User: How can a helical minibinder cover a site where acidic side chains lie beside exposed hydrophobic ones? The target is the HicB-like antitoxin of toxin-antitoxin system domain-containing protein, from Clostridia.

Target: MERKSLDYYLSLKYPFKIEVLSENDGGGFFITYPDLPGCMSDGKTLEEAIAMGEDAKKAWIKARYENNMEIPEPFSSEERFNGRITLRTPKSLHKELVKAADEEGTSLNQYIIYLLSKGLKENRKYI

Starting binder: MLRELLYEAYKEILEENGFDDISERMLKLYARVKVDEFYEEYGENFDLDDIKEFALESLKNDGPAEIYIFLRRNEIRKRLR

In silico complex, binder last:
């Protein structure tokens, strides 16, 4: 379980989100990184927001790395459908899921798969 | 209302720590993002002290990179004096 290098993390492809801000929020383009909490930037154009986001991402990763903090890896999409999903939940939800899985006599993973499958059926009814 | 209170708390913390290159737009956007996290932790039962405590902890743990680096470096310098 050796720690990966800084260059390893800097080479990873982290997804980002772009939001066009309303005038009430100052306008422009807002970029955030779902897998990197607090990593964000903005720009007057889409290109500027993306460029500034890359700078913010590098700074975010460097700061964590230099302080020996954990750096989450991005949700993998290198294979089209490899069946792997990384989830992050509030601690309270995680505890509830563990308890519910135990009550059903299933693994946490199996219980989560059940809930996702059930939710997809209910979502199809409304779409 | 909460977003504005969070923004003011962030601004106060940075000014008290001598961060004089404040991007007010960035702080407003950061506060905008943090509103949901605050409600998840405190619900609707909170006061100004809760807001200030949350604001300090969020900046120290996952603030925008330039602010995060500034605060961590200043903390290290204070320990070395």
């Amino acid at each position: 379980m050796e720690r990966k290098s800084l260059d390893y993390y800097l080479s990873l492809k982290y997804p980002f989100k772009i939001e066009v801000l309303s005038e009430n929020d100052g306008g422009g383009f807002f970029i955030t990184y779902p897998d990197l909490p607090g990593c964000m930037s903005d720009g007057k154009t889409l290109e500027e927001a993306i460029a500034m986001g890359e700078d913010a991402k590098k700074a975010w990763i460097k700061a964590r790395y230099e302080n020996n903090m954990e750096i989450p890896e991005p949700f993998s999409s290198e294979e089209r459908f490899n069946g792997r999903i990384t989830l992050r939940t509030p601690k309270s939800l995680h505890k509830e899921l563990v308890k519910a899985a135990d009550e059903e006599g299933t693994s946490l993973n199996q219980y989560i798969i059940y809930l996702l499958s059930k939710g997809l059926k209910e979502n199809r009814k409304y779409i | 209302m909460l977003r504005e209170l969070l923004y003011e708390a962030y601004k106060e913390i940075l000014e008290e720590n001598g961060f004089d290159d404040i991007s007010e737009r960035m702080l407003k956007l950061y506060a905008r993002v943090k509103v949901d996290e605050f409600y998840e932790e405190y619900g609707e039962n909170f006061d100004l002290d809760d807001i200030k405590e949350f604001a300090l902890e969020s900046l120290k743990n996952d603030g925008p990179a330039e602010i995060y680096i500034f605060l961590r470096r200043n903390e290290i310098r204070k320990r070395l004096r």

Model: It has to bury nonpolar surface without stranding charges away from water or a partner. All structures and binding effects here come from computational prediction, not laboratory measurement. Each mutant is compared with the parent, the best design so far.

User: True or false: with p.Leu29Ala/p.Arg32Ser, the binder no longer binds as well as the parent.

Model: True, it is predicted to bind less well. In the parent's second helix, Leu29 rests against target Leu21, Phe30 and Asp42, while Arg32 forms salt bridges with target Glu19 and Asp25. The mutant has no reliable placement; shortening both side chains plausibly sacrifices packing and charge pairing together.

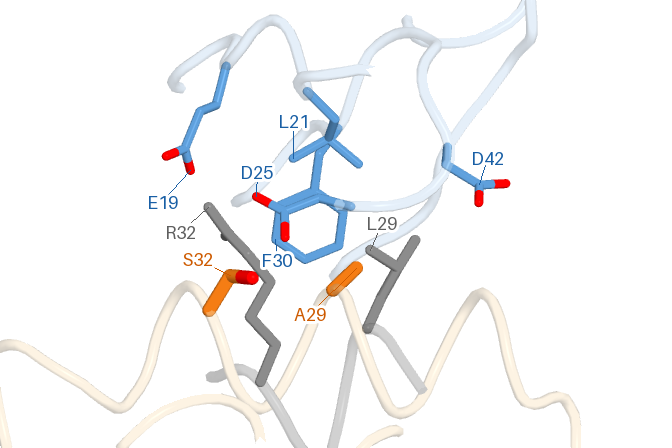
The p.Leu29Ala/p.Arg32Ser sites, with old side chains gray, new ones orange, and target residues including Glu19, Leu21, Asp25 and Phe30 blue. Each close-up shows one of several predicted models, with close polar atoms joined by dashes; the text counts only contacts that most of the models share.

User: Can you tell me whether p.Arg3His/p.Ala65Met improves or worsens binding?

Model: It worsens predicted binding. Binder Arg3, in helix 1, pairs with target Asp25, and binder Ala65, in helix 4, meets target Ala59. The mutant's position is uncertain. Mostly uncharged histidine may forfeit the salt bridge, or methionine may crowd a close fit.

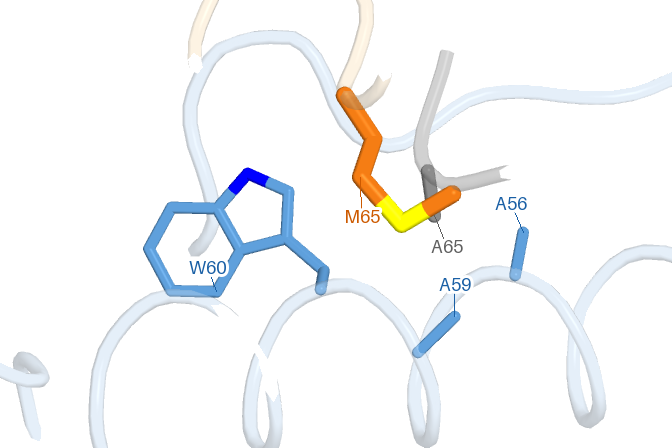
The p.Ala65Met site beside target Ala56, Ala59 and Trp60.

User: Rate p.Tyr30Ile/p.Arg32Gly/p.Gly63Gln as positive, negative or null for affinity.

Model: Strongly negative, most likely, with no dependable complex predicted. The mutations replace Tyr30, which lies against target Met40, the salt-bridging Arg32, and a loop glycine that grazes target Gly38. A new glycine could also loosen helix 2, but the causes cannot be separated.

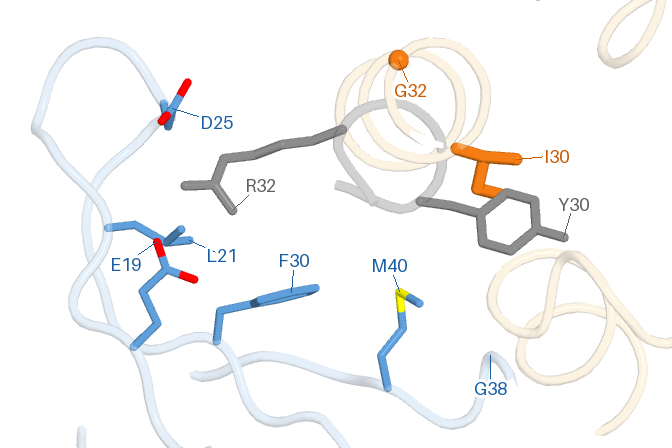
The p.Tyr30Ile/p.Arg32Gly sites with target Glu19, Asp25, Phe30 and Met40.

User: Can I order p.Arg25Tyr/p.Asn61Tyr/p.Tyr68Leu without worrying about losing binding?

Model: No, predicted binding drops. Binder Arg25 hydrogen-bonds to the backbone of target Asp25, Gly26 and Gly27 and pairs with target Asp42. Binder Asn61 makes a backbone hydrogen bond to target Arg64, and binder Tyr68 covers target Ala63 and Arg64. The new contacts are unresolved, though tyrosine seems a poor substitute for arginine's charge and multiple donors.

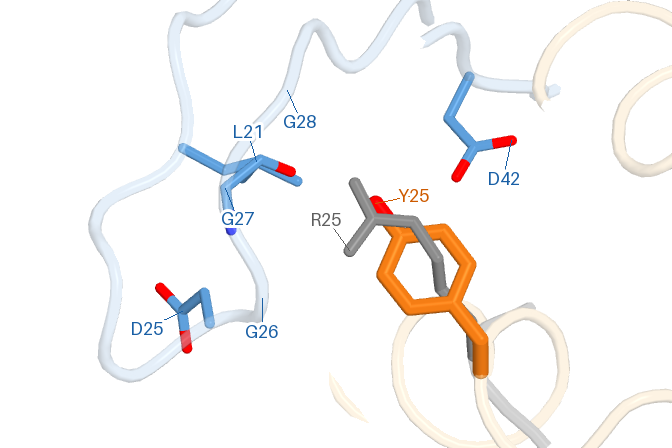
The p.Arg25Tyr mutation laid onto the parent's pose, near target Asp25, Gly26, Gly27 and Asp42.

User: Would p.Leu29Ser/p.Tyr30Gln/p.Arg32Ser hurt the binder's grip?

Model: Yes, modelled binding weakens greatly, and no clear arrangement emerges. Polar replacements probably serve the patch around target Leu21, Phe30 and Met40 poorly, while helix 2 again loses a positive charge.

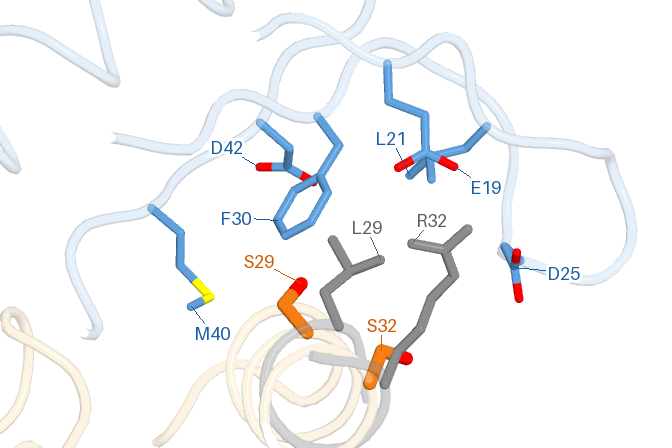
The p.Leu29Ser/p.Arg32Ser mutations laid onto the parent's pose, near target Glu19, Leu21, Phe30 and Met40.

User: How would p.Arg32Pro change the interaction?

Model: It is expected to weaken it sharply, leaving no trustworthy placement. Proline cannot pair with target Glu19 and Asp25, and it lacks the backbone hydrogen that a helix uses, so both charge and shape may suffer.

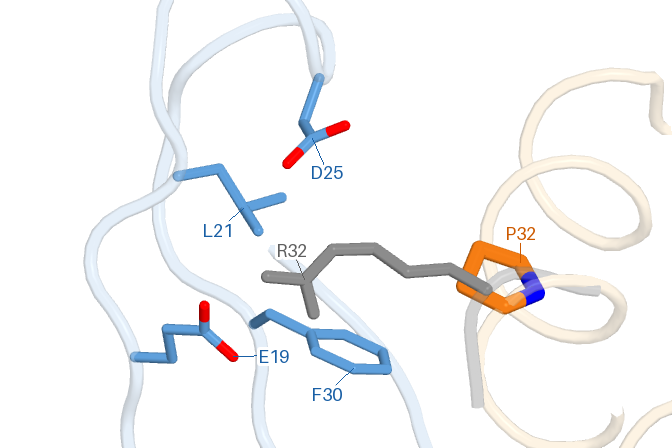
The p.Arg32Pro mutation laid onto the parent's pose, near target Glu19 and Asp25.

User: True or false: p.Met26His/p.Ile69Phe binds less well than the parent.

Model: False; predicted binding is about equal. Binder position 26 trades packing on target Met40 for a hydrogen bond to target Asp42. Binder position 69 leaves target Ala63 and only brushes Ala59. The polar gain may offset the lost packing.

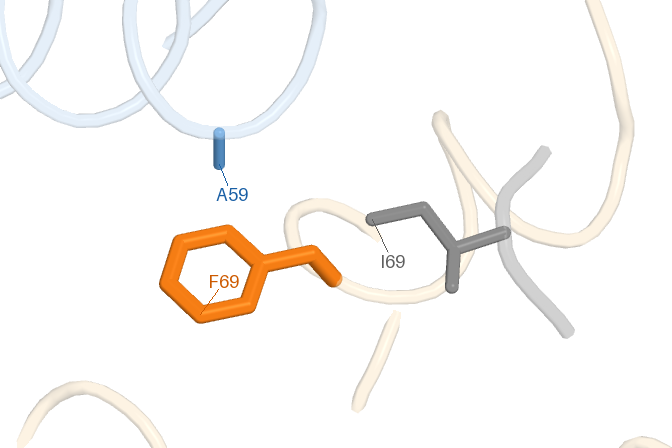
The p.Ile69Phe site near target Ala59, with the parent laid onto the mutant's pose.

User: Does p.Val33Ile/p.Asp62Glu improve or worsen binding?

Model: Neither; it looks neutral in the prediction, so the starting design remains the parent. In helix 3, the longer Glu62 keeps target Pro37 and adds a salt bridge to target Arg88 and a backbone hydrogen bond with Gly38. Perhaps cancelling that, binder Ile33 keeps target Phe30 but loses Met40, and binder Tyr68 loses target Ala63.

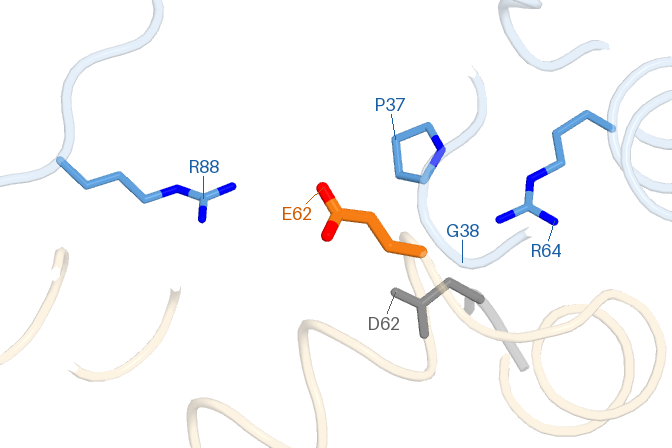
The p.Asp62Glu site with target Pro37, Gly38, Arg64 and Arg88.

User: Rate p.Arg25Lys/p.Ile76Asn for affinity: positive, negative or null?

Model: Positive, by prediction, and this mutant becomes the parent. Lys25 retains the bonds to target Gly26, Gly27 and Asp42, losing the one to Asp25. Nearby, binder Met26 gains packing on target Asp42, and binder Leu29 on target Asp25. Position 76 has no stable contact before or after. Lysine may let helix 2 settle closer, but neither mutation is tested alone.

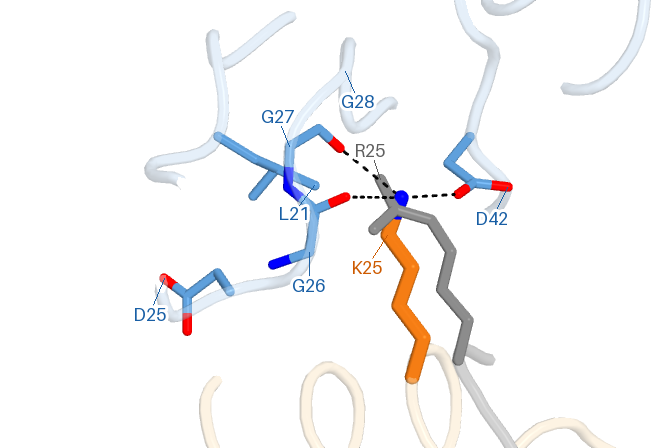
The p.Arg25Lys site with target Asp25, Gly26, Gly27 and Asp42.

User: Can I order p.Gly63Pro without risking binding?

Model: No, binding is expected to fall. The binder's loop glycine skims target Pro37, Gly38 and Trp60, whereas proline skims only Gly38. Such light contacts explain little; proline may restrict the turn into helix 4.

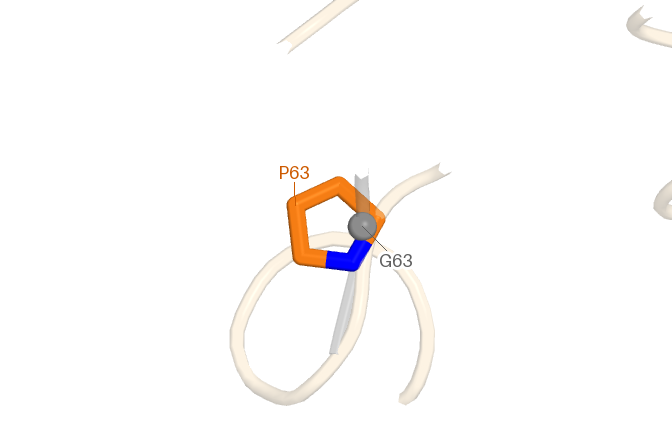
The p.Gly63Pro site, with no target residue close enough to draw.

User: Would p.Arg73Tyr hurt the binder's grip?

Model: No, predicted binding holds steady. Neither side chain at this helix 4 position engages the target consistently, and the parent keeps arginine.

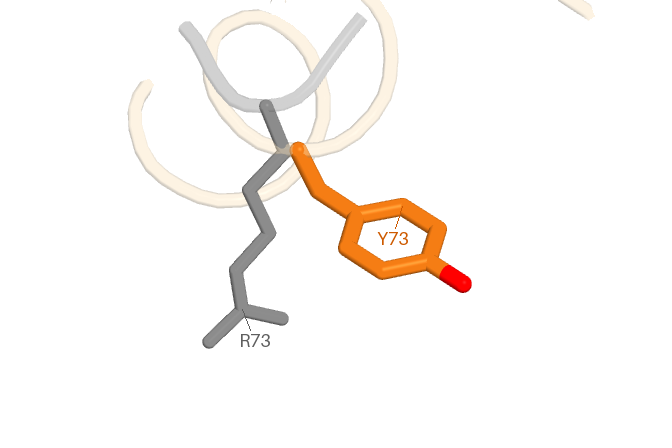
The p.Arg73Tyr site, with no target residue close enough to draw.

User: How would p.Lys25Leu change the interaction?

Model: It would weaken it severely in the model, which finds no convincing complex. Leucine can neither donate side-chain hydrogen bonds to target Gly26 and Gly27 nor pair with Asp42. With the earlier tyrosine mutant, this suggests that binder position 25 needs a positively charged donor.

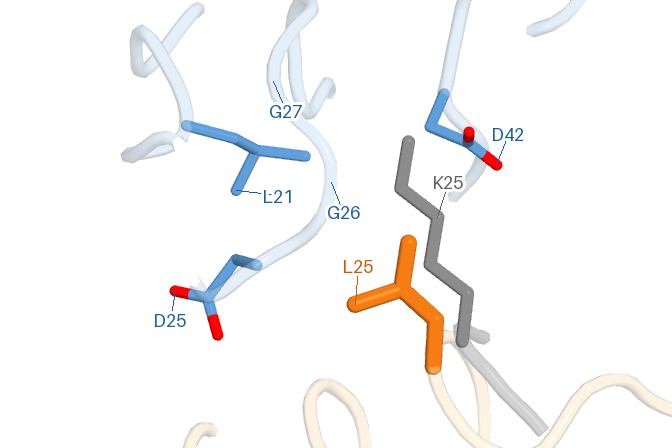
The p.Lys25Leu site with target Gly26, Gly27 and Asp42.

User: True or false: p.Arg32Glu/p.Glu57Asn/p.Pro64Lys binds less well than the parent.

Model: True, predicted binding is far poorer and the placement uncertain. In the parent, Glu57 has no lasting contact and Pro64 only grazes target Gly38. Repulsion between the new Glu32 and target Glu19 and Asp25 is a plausible cause, though the other mutations may contribute.

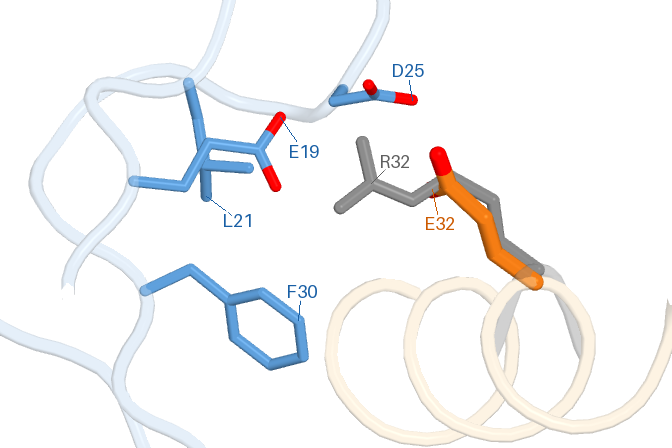
The p.Arg32Glu mutation laid onto the parent's pose, near target Glu19 and Asp25.

User: Can you tell me whether p.Arg32Lys/p.Glu66Leu/p.Arg73Tyr improves or worsens binding?

Model: It greatly improves predicted binding, and all three mutations carry forward. Lys32 preserves both salt bridges. Two previously unengaged helix 4 positions join in: Leu66 lies against target Gly38, and Tyr73 packs against and hydrogen-bonds to target Asp42. The binder shifts, bringing its Pro64, Ala65 and Ile69 onto target Met69, Trp60 and Cys39, respectively. Its Met26 and Leu29 give up their recently gained contacts, and its Tyr68 leaves target Met69.

A less charged helix 4 face probably suits this largely nonpolar surface. Since p.Arg73Tyr alone looks neutral, any benefit from it seems to depend on the accompanying mutations.

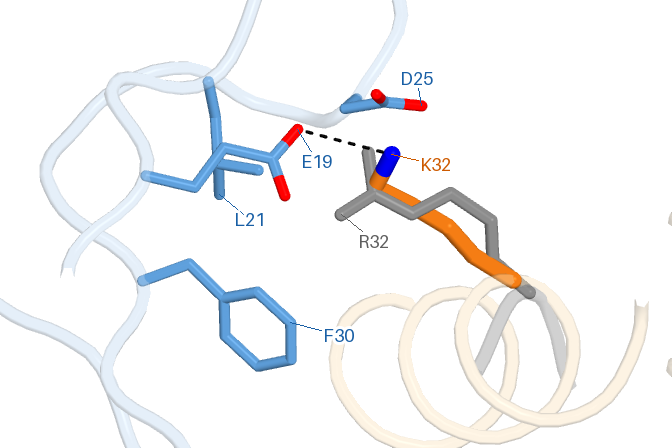
The p.Arg32Lys site with target Glu19, Leu21, Asp25 and Phe30.

User: Is p.Tyr68Ala/p.Arg77Asp positive, negative or null for affinity?

Model: Null, most likely, according to the prediction, so the parent stays. Ala68 only brushes target Ala59 and Ala63, where tyrosine packs against the latter. Asp77 loses arginine's salt bridges to target Asp42 and Glu48 and its hydrogen bond to the Asp42 backbone. Binder Ile69 also leaves target Met40. The contacts do not explain why these losses are tolerated.

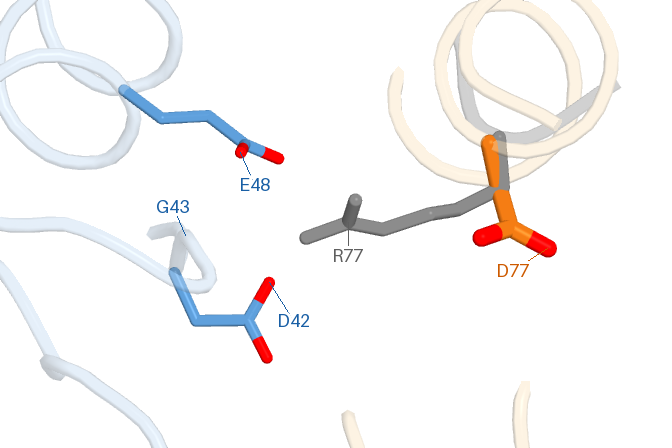
The p.Arg77Asp site with target Asp42, Gly43 and Glu48.

User: Can I order p.Glu57Asn/p.Arg72Lys without losing binding?

Model: Yes, binding is expected to hold steady, though neither mutation is kept. Binder position 57 stays unengaged. Lys72 loses arginine's salt bridge to target Asp55 but still packs there and reaches Ala59. A new hydrogen bond from binder Tyr68 to target Glu66 may compensate.

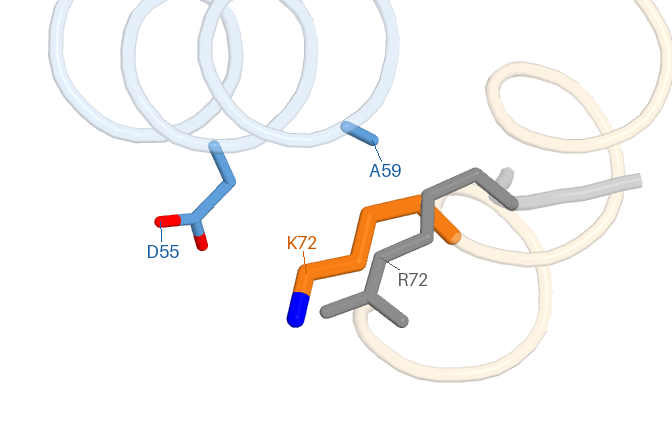
The p.Arg72Lys site with target Asp55 and Ala59.

User: Would p.Leu66Glu/p.Asn76Ile hurt the binder's grip?

Model: Yes, computed binding weakens greatly. In the parent, Leu66 covers target Gly38, and Asn76 now touches target Met52 and hydrogen-bonds to Asp55. Restoring the starting residues removes all these contacts. The binder shifts and gains others, including its Asp62 with target Gly38, but its Lys32, Pro64 and Ile69 lose target Asp25, Met69 and Cys39, respectively. Either reversal could be unseating helix 4.

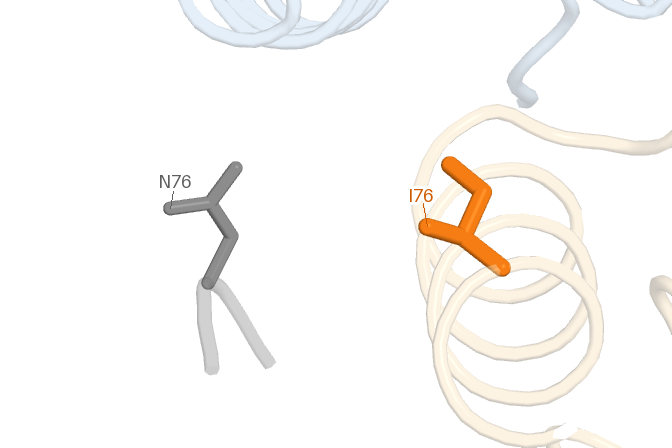
The p.Asn76Ile site, with the parent laid onto the mutant's pose and no target residue close enough to draw.

User: How would p.Asp62Thr/p.Pro64Leu/p.Arg72Lys change the interaction?

Model: It would weaken it markedly, the model predicts. Binder position 62 leaves target Pro37, position 64 leaves target Asn67 and Met69, and position 72 leaves target Asp55. In the shifted complex, binder Glu41 reaches target Arg88, but binder Leu66, Ile69 and Arg77 each lose a contact. Because Lys72 is tolerated in the earlier pair, suspicion falls on the two mutations flanking the loop.

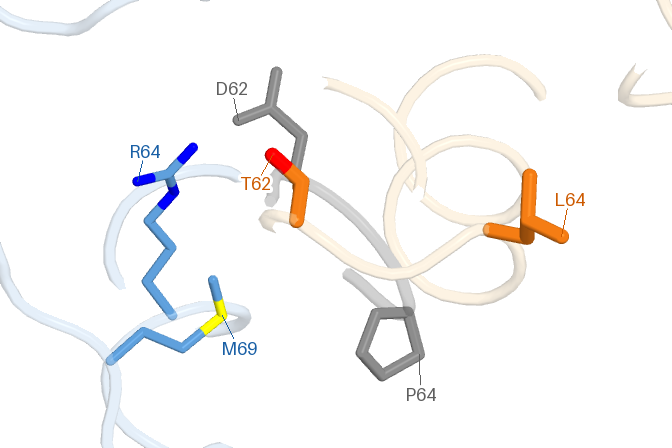
The p.Asp62Thr/p.Pro64Leu sites near target Arg64 and Met69, with the parent laid onto the mutant's pose.

User: True or false: with p.Ile69Val, the binder no longer binds as well as the parent.

Model: False; it is predicted to bind better, and valine is kept. One carbon smaller, it retains target Ala56 and Trp60 while releasing Cys39 and Met40. Binder Tyr68 gains target Ala59, and binder Tyr73 gains target Met52, although binder Phe70 and Arg72 lose packing on target Met40 and Asp55, respectively. The smaller side chain may let helix 4 seat more comfortably.

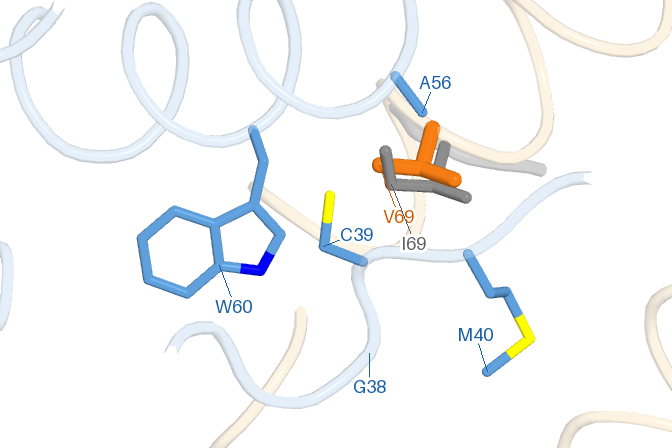
The p.Ile69Val site with target Cys39, Met40, Ala56 and Trp60.

User: Which design is best overall, and what does this target want?

Model: The best carries p.Arg25Lys/p.Arg32Lys/p.Glu66Leu/p.Ile69Val/p.Arg73Tyr/p.Ile76Asn. Its predicted binding is far better than the starting design's, with a confidently modelled interface.

Final binder: MLRELLYEAYKEILEENGFDDISEKMLKLYAKVKVDEFYEEYGENFDLDDIKEFALESLKNDGPALIYVFLRYNENRKRLR

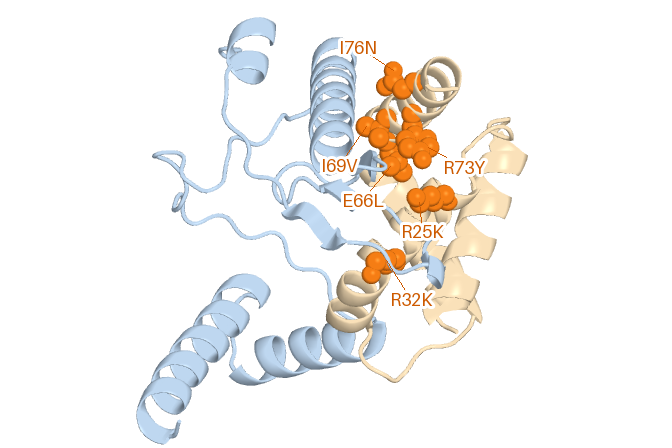
The final complex, with the target pale blue, the binder pale orange and side chains that differ from the start as orange spheres.

On helix 2, the predictions favor positive side chains at two positions: Lys25 for target Asp42 and the Gly26 and Gly27 backbone, and Lys32 for target Glu19. Around them, binder Met26, Leu29, Tyr30 and Val33 cover the hydrophobic patch of target Leu21, Phe30 and Met40.

On helix 4, they favor a compact nonpolar face, with Pro64, Ala65, Leu66 and Val69 against target Met69, Trp60, Gly38 and Ala56. Farther along, side chains that both pack and hydrogen-bond, Tyr73 and Asn76, meet target Met52, Asp42 and Asp55. Binder positions 68, 72 and 77 appear more forgiving.

The predictions argue against removing or reversing the charge at binder positions 25 and 32, and against proline at 32 or 63. On evidence from combined mutations only, they also disfavor stripping the hydrophobic side chains from helix 2 or replacing binder Asp62 and Pro64 together.